The target was a HicB-like antitoxin domain-containing protein from Lactobacillales: MNPITKIWRRKMKKRLVVYPAIFDDSENKKGVYSVEFPDVPDALTYGNSLAEALDRAPEALGLSLYELENLPDPSDINDIRKKNPQAIVNLVSVDLEKIRLTVKVPYVRKNTTLPADIAQQAEERNINFSETLLEGLKQKLKP

The starting binder was a nanobody: QVQLQESGGGLVQAGGSLRLSCAASGNSGDILTVGWYRQAPGKEREFVAAIMPSGYTNYADSVKGRFTISRDNAKNTVYLQMNSLKPEDTAVYYCASLIKRYWGQGTQVTVSS

Predicted complex (target, then binder):
Amino acid sequence: MNPITKIWRRKMKKRLVVYPAIFDDSENKKGVYSVEFPDVPDALTYGNSLAEALDRAPEALGLSLYELENLPDPSDINDIRKKNPQAIVNLVSVDLEKIRLTVKVPYVRKNTTLPADIAQQAEERNINFSETLLEGLKQKLKP
Amino acid sequence: QVQLQESGGGLVQAGGSLRLSCAASGNSGDILTVGWYRQAPGKEREFVAAIMPSGYTNYADSVKGRFTISRDNAKNTVYLQMNSLKPEDTAVYYCASLIKRYWGQGTQVTVSS
Repeated sequence: MNPITKIWRRKMKKRLVVYPAIFDDSENKKGVYSVEFPDVPDALTYGNSLAEALDRAPEALGLSLYELENLPDPSDINDIRKKNPQAIVNLVSVDLEKIRLTVKVPYVRKNTTLPADIAQQAEERNINFSETLLEGLKQKLKP
Repeated sequence: QVQLQESGGGLVQAGGSLRLSCAASGNSGDILTVGWYRQAPGKEREFVAAIMPSGYTNYADSVKGRFTISRDNAKNTVYLQMNSLKPEDTAVYYCASLIKRYWGQGTQVTVSS
């Protein structure tokens, strides 16, 4: 591995984990899948289709795990399949660093300059400059 | 937005029972996947039990056979029936929406020996 590739690998932080999940639609309404993780009991979700359940499963896993100091050991998927022969059992992966960043919305400082009379009037009316700027930017960012 | 409010905590003798309630308010219409967590002083918050809209339930090993989670869809309320309580069950109990991770304010449960 050359020095440049080594530097780039150090800057690309990921915290990938993989756990088996059980997808089961044996509930009253066919096609609605419950998703559970045997090793992560509070990682629960569902989908109104298998595709939706598969799409939601990584987030449920990540939200349960991203703050834990000690992660549970993953079970062997073959053991889980043996215990659940009528369900779909797949591995689900998630990047816990991506989940952590998604939960925490980063703010950046931006300095700006305003005409003095406008700034004084805004201060006298107790207008929050940061909130006002954010609202204006959100309007301009709309498609 | 959904708001969750716990109730039913209190002081109970070891071996006794309590029933906690988690009432959901705000945006109506959706039955939530609800979990109970607990946190003792100086310890990490730990999972206790969860119930999905389907009625599927899951429990931490430490409470299996003693605690029962249930729901009343008409009242939009989830219950945690806690039997055979031990001093180790003493904690603040929180309910949460597990899909969006909204948390309640907590209710104190104290089990005396």

The site spanned a target loop around Pro41, Asp42 and Leu44, strands carrying Ser34, Glu36, Thr45 and Tyr46, and a helix carrying Leu63 and Ser64. The binder's CDR2 lay against the strands, its framework residues Tyr37 and Phe47 met the loop, and CDR3 reached the helix. Numbering here is sequential along each chain and follows no antibody scheme.

All structures and outcomes were computed predictions, and none was tested experimentally. Each design was made from the best one so far, called the parent sequence, and compared with it.

## Design 1

Lysine in place of Tyr56, in CDR2, was predicted to improve binding. The tyrosine had hydrogen-bonded to target Glu36, whereas lysine formed a salt bridge with it, so complementary charge probably helped. Elsewhere, binder Ser54 gained a hydrogen bond to target Asn28, and binder Arg101 a salt bridge with target Asp42. The substitution was kept.

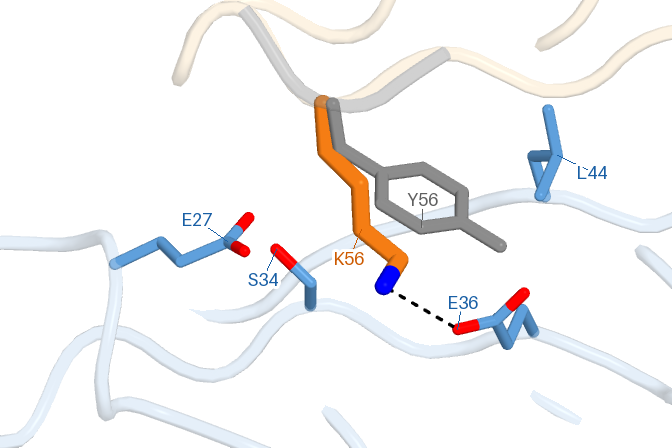
Lysine (new, orange) in place of Tyr56 (old, gray), with target Glu27, Ser34, Glu36 and Leu44 in blue. In every panel, a dashed line is a polar contact in that particular model; the text goes by what most predictions agree on, which may be fewer bonds.

## Design 2

Valine in place of Thr33, tyrosine in place of Met52, phenylalanine in place of Asn58 and asparagine in place of Ile99 ranked far worse. Spread over all three CDRs, the original residues had touched target Ser34, Leu44 and Thr45 and hydrogen-bonded to the backbone of target Pro41. The variant could not be placed reliably, and no single substitution could be blamed.

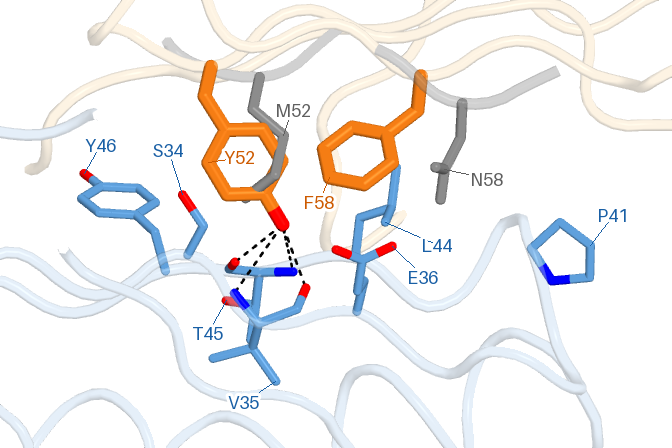
Tyrosine in place of Met52 and phenylalanine in place of Asn58, with target Ser34, Pro41, Leu44 and Thr45.

## Design 3

With tyrosine in place of Pro53 (CDR2) and phenylalanine in place of Arg101 (CDR3), the modelled interaction became much weaker. Proline had rested against target Tyr46, while arginine had paired with target Asp42 and hydrogen-bonded to the helix. Phenylalanine can make neither polar interaction, which may have contributed, but the binder's new position was uncertain.

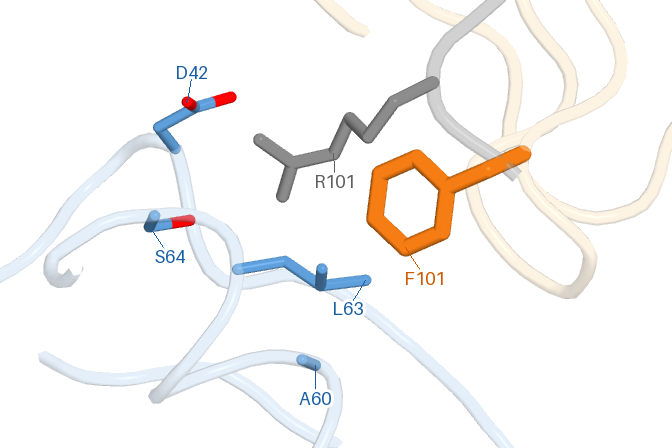
Phenylalanine in place of Arg101, with target Asp42, Leu63 and Ser64.

## Design 4

Arginine in place of Thr33 (CDR1) and lysine in place of Pro53 (CDR2) were together expected to hurt binding. The compact originals had sat against target Leu44 and Tyr46, respectively. Long, charged side chains may have suited that largely nonpolar surface poorly, although no dependable arrangement emerged to show this.

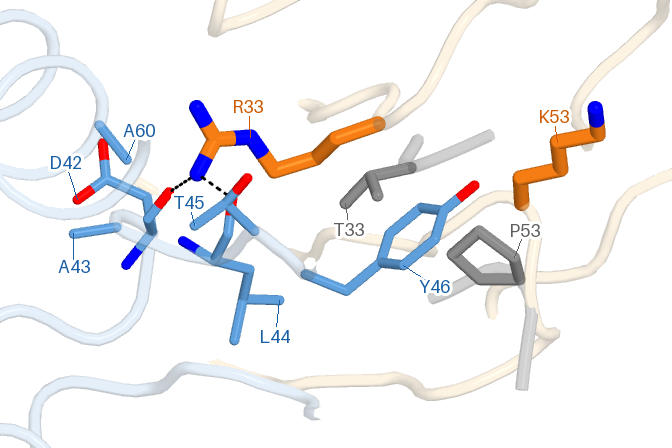
Arginine in place of Thr33 and lysine in place of Pro53, with target Leu44, Thr45 and Tyr46.

## Design 5

Proline in place of Arg101 was predicted to impair binding. Arginine had tied CDR3 to target Asp42, Leu63 and Ser64, whereas proline made no lasting contact. Binder Ser54 also lost its hydrogen bond to target Asn28. Arginine's reach and polar tip apparently mattered, and proline may also have constrained the loop.

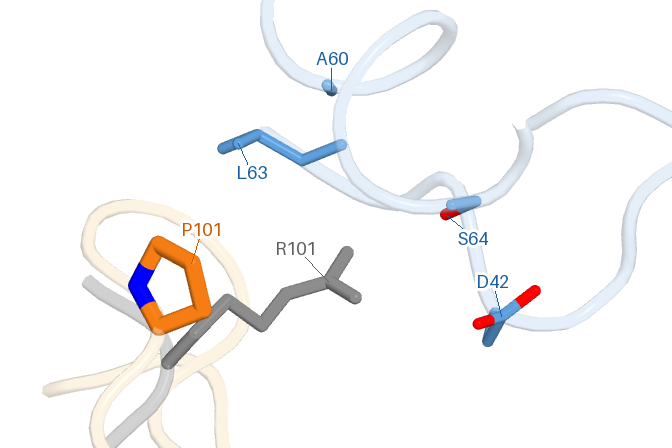
Proline in place of Arg101, with target Asp42, Leu63 and Ser64.

## Design 6

Tyrosine in place of Gly29, arginine in place of Leu32, isoleucine in place of Met52 and arginine in place of Lys100 made the modelled interaction much stronger.

In CDR1, Tyr29 lay against target Arg56 and hydrogen-bonded to target Glu59, where glycine had had no stable partner. Binder Arg32 kept leucine's contact with target Tyr46 and added a hydrogen bond to its backbone, despite the nearby positive charge of target Arg56. In CDR2, Ile52 covered target Leu44 and Thr45 as methionine had, but exchanged target Ser34 for Tyr46. In CDR3, Lys100 had made no persistent contact. Arginine, whose broad tip can serve several partners, formed a salt bridge with target Asp42 and hydrogen-bonded to the backbone of target Ser64, while a backbone hydrogen bond linked it to target Tyr66.

The binder shifted: its Thr33 gained a hydrogen bond to the backbone of target Leu44, and its Arg101 released target Asp42. The credit could not be divided among the four substitutions, and all entered the parent sequence.

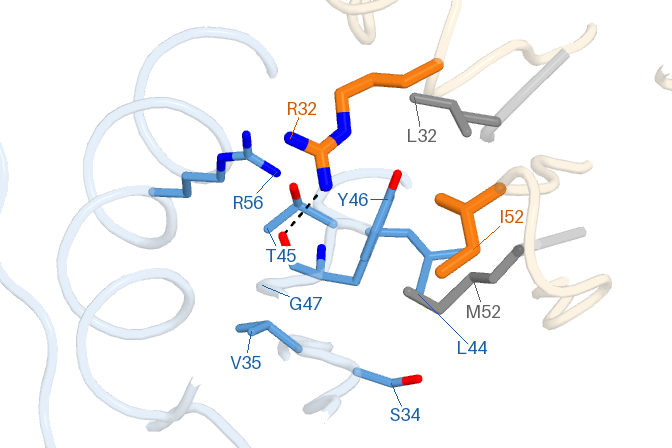
Isoleucine in place of Met52 and arginine in place of Leu32, with target Leu44, Thr45, Tyr46 and Arg56.

## Design 7

Arginine in place of Ile52 ranked far worse. Isoleucine had covered target Leu44, Thr45 and Tyr46, and the variant found no convincing placement. Forcing a long, charged side chain onto this uncharged patch was a likely cause.

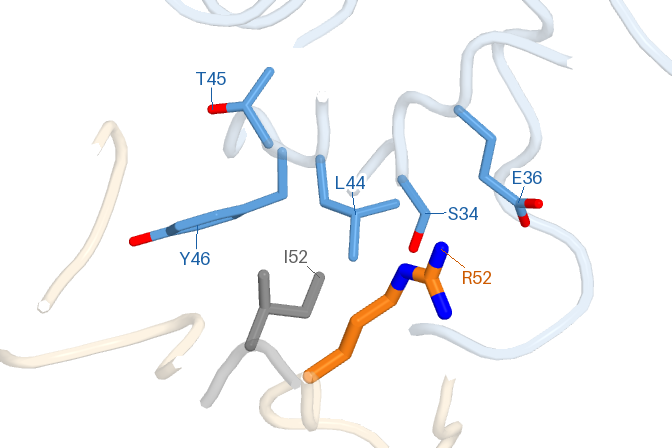
Arginine in place of Ile52, with target Leu44, Thr45 and Tyr46.

## Design 8

Isoleucine in place of Asn58 (CDR2) and leucine in place of Ile99 (CDR3) were expected to hurt binding badly. Asparagine had hydrogen-bonded to the backbone of target Pro41, and binder Ile99 had fitted among target Asp42, Ala60, Leu63 and Ser64. Either the missing amide or the altered branching could have mattered, but the predicted complex was too uncertain to interpret.

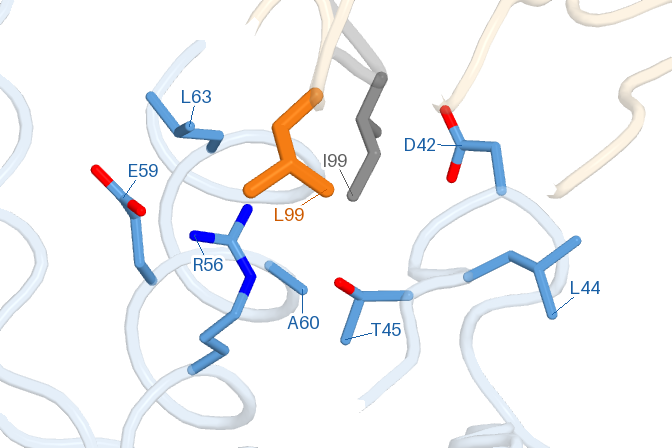
Leucine in place of Ile99, with target Asp42, Ala60 and Leu63.

## Design 9

The modelled interaction weakened sharply with tyrosine in place of Ile51 (CDR2) and phenylalanine in place of Arg100 (CDR3). Isoleucine had only grazed target Leu44, whereas arginine had linked target Asp42, Ser64 and Tyr66. No reliable binding geometry remained. Removing the charge was one plausible cause, and extra bulk in CDR2 another.

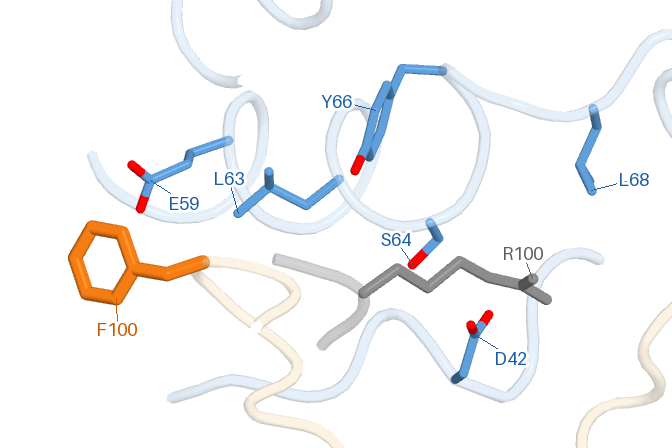
Phenylalanine in place of Arg100, overlaid on the parent's pose, with target Asp42, Ser64 and Tyr66.

## Design 10

Valine in place of Ile51 and serine in place of Thr57, both in CDR2, ranked better. Both positions only brushed target Leu44 before and after, so their own contacts did not explain the gain. Binder Arg32 stopped pressing against target Arg56 and formed a salt bridge with target Glu52, possibly an indirect benefit. Both substitutions were carried forward.

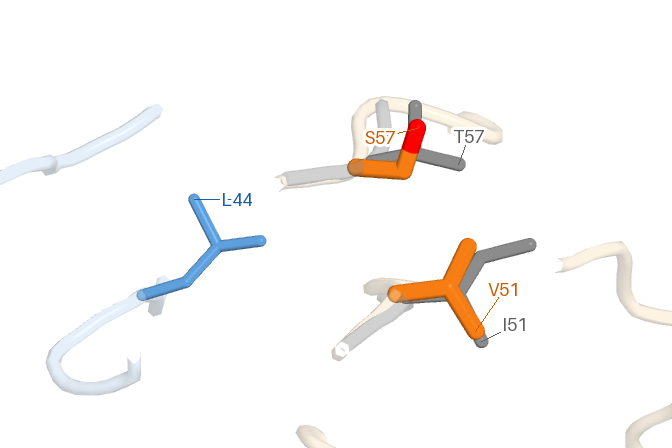
Valine in place of Ile51 and serine in place of Thr57, with target Leu44.

## Design 11

Histidine in place of Arg32 and tyrosine in place of Ile52 were predicted to impair binding severely. Histidine still touched target Tyr46 but lost the bond to its backbone and the salt bridge with target Glu52. Tyrosine found backbone hydrogen bonds at target Val35 and Thr45. However, the binder shifted, and its Tyr29 and Thr33 lost their hydrogen bonds, suggesting that the gains in CDR2 could not offset a loosened CDR1.

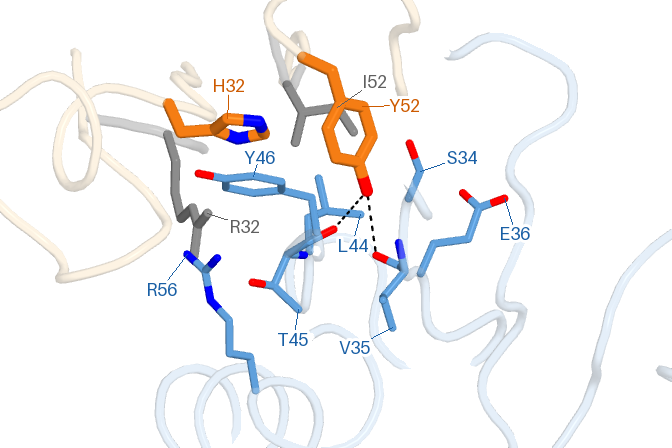
Tyrosine in place of Ile52 and histidine in place of Arg32, with target Val35, Leu44, Thr45 and Tyr46.

## Design 12

Arginine in place of Tyr29, serine in place of Thr33, valine in place of Pro53 and lysine in place of Arg101 ranked far worse. Position 29 lost its hold on target Arg56 and Glu59. Serine kept the backbone bond to target Leu44 but lacked threonine's packing, valine still met target Tyr46, and lysine retained target Leu63 but not Val103. Several losses probably added up.

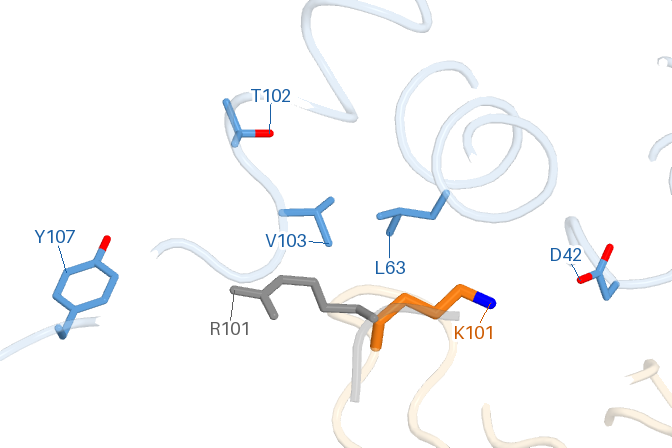
Lysine in place of Arg101, with target Leu63, Thr102 and Val103.

## Design 13

Threonine in place of Ile99 and tyrosine in place of Arg101, both in CDR3, weakened the modelled interaction. Tyrosine preserved the contacts with target Leu63 and Val103. The smaller, more polar threonine only skimmed the helix where isoleucine had nestled, and binder Arg100 lost its salt bridge with target Asp42. Position 99 seemed the likelier cause, though it was not changed alone.

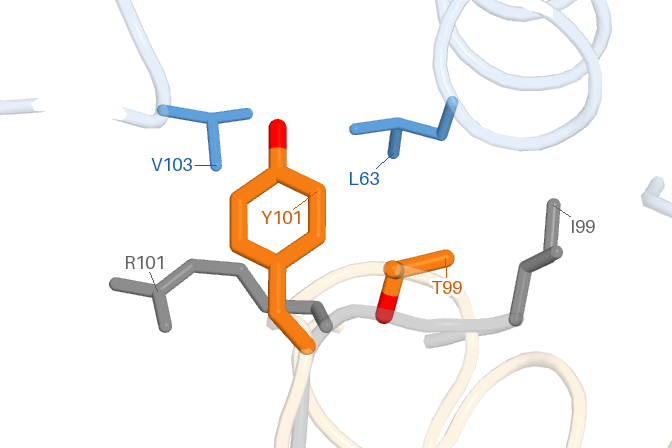
Threonine in place of Ile99 and tyrosine in place of Arg101, with target Leu63 and Val103 and the parent overlaid on the new pose.

## Design 14

Methionine in place of Tyr29, threonine in place of Ser54, serine in place of Asn58 and arginine in place of Ile99 were expected to hurt binding. Threonine added contacts with target Ser34 and Tyr46, and serine preserved those with target Pro41. Arginine gained a salt bridge with target Glu59 but gave up much of isoleucine's packing. Methionine held no stable contact, and in the shifted binder Arg32 lost its bonds to target Tyr46 and Glu52. These losses seemingly outweighed the gains.

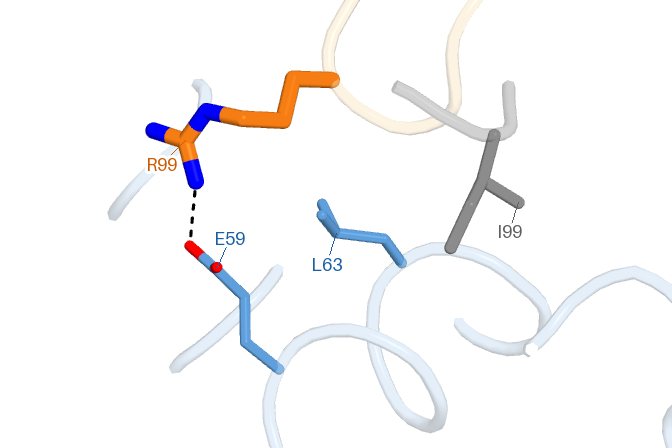
Arginine in place of Ile99, with target Glu59 and Leu63 and the parent overlaid on the new pose.

## Design 15

Valine in place of Thr33, on its own, was predicted to impair binding. Threonine had hydrogen-bonded to the backbone of target Leu44. Valine, similar in shape but lacking the hydroxyl, leaned on target Tyr46 instead, and binder Arg32 lost its bonds to target Tyr46 and Glu52. The hydroxyl therefore appeared to help align this part of CDR1.

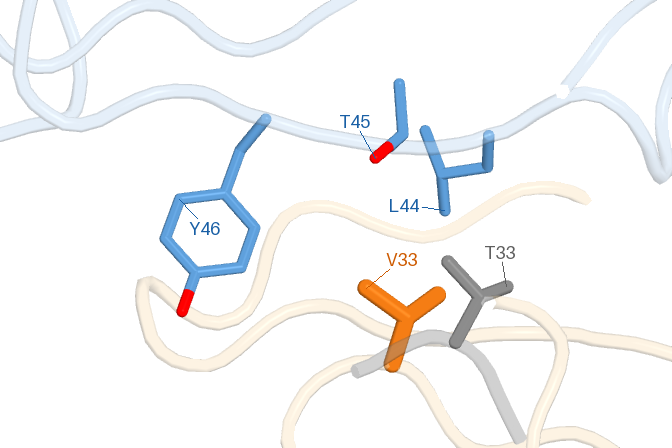
Valine in place of Thr33, with target Leu44, Thr45 and Tyr46.

## Design 16

With aspartate in place of Asn27, phenylalanine in place of both Arg32 and Leu98, and tyrosine in place of Arg101, the design ranked worse. Position 27 remained without a regular partner. In CDR3, Phe98 added contact with target Glu59, while Tyr101 lost target Leu63. In CDR1, Phe32 lay against target Tyr46 without arginine's polar bonds, and Tyr29 lost its hydrogen bond to target Glu59. Aromatic packing apparently did not compensate.

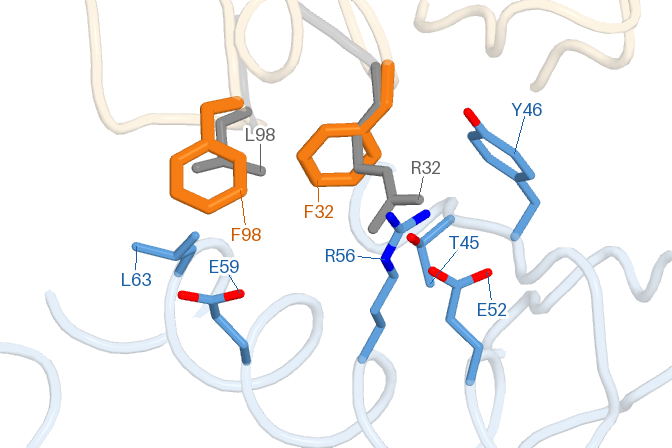
Phenylalanine in place of both Arg32 and Leu98, with target Tyr46, Glu52, Glu59 and Leu63.

## Design 17

Asparagine in place of both Tyr29 and Ser57, valine in place of Thr33 and tryptophan in place of Ile99 made the modelled interaction far weaker. Binder Asn29 scarcely reached target Arg56, valine lost the backbone bond to target Leu44, and position 57 stayed peripheral. Tryptophan met target Thr45 instead of the helix, perhaps being too large for isoleucine's niche.

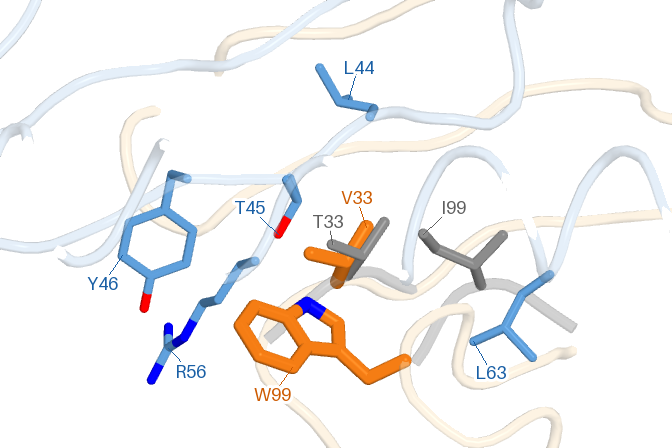
Tryptophan in place of Ile99 and valine in place of Thr33, with target Leu44, Thr45 and Leu63 and the parent overlaid on the new pose.

## What the predictions favored

Design 10 was the best overall, ranking far above the start with a confidently predicted interface. It combined its own substitutions with those of designs 1 and 6.

Its sequence was: QVQLQESGGGLVQAGGSLRLSCAASGNSYDIRTVGWYRQAPGKEREFVAAVIPSGKSNYADSVKGRFTISRDNAKNTVYLQMNSLKPEDTAVYYCASLIRRYWGQGTQVTVSS

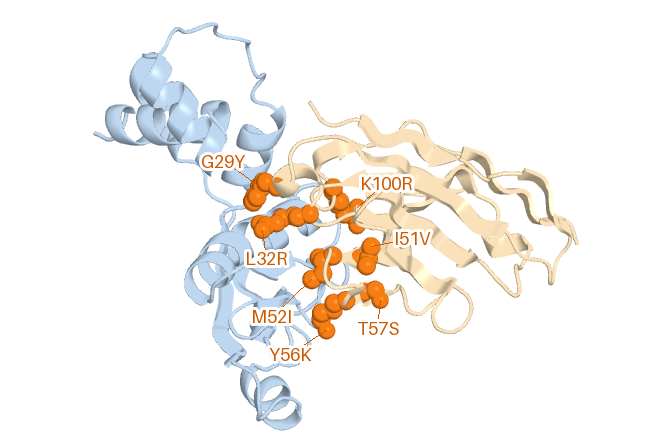
The final complex, with the target pale blue, the binder pale orange and side chains that differ from the start as orange spheres.

At the center of the site, the predictions favored compact binder side chains against target Leu44 to Tyr46: hydrophobic Ile52 and Pro53, and Thr33 with its hydroxyl. Branched, nonpolar Ile99 fitted between the target's loop and helix, with binder Leu98 and Arg101 against target Leu63. The binder's Tyr37, Phe47 and Asn58 held target Pro41 and Asp42 through packing and hydrogen bonds.

Around this center, the predictions favored positive side chains facing acidic ones: binder Lys56 with target Glu36, binder Arg100 with target Asp42, and binder Arg32 with target Glu52. Binder Tyr29 offered the helix both a ring and a hydrogen bond.

The clearest things to avoid, each tried alone, were arginine at binder position 52, valine at 33 and proline at 101. Combined substitutions argued less directly against tyrosine at 52 and against replacing Tyr29, Arg32, Ile99 or Arg100. In general, the predictions favored new contacts that left the central packing and backbone hydrogen bonds in place.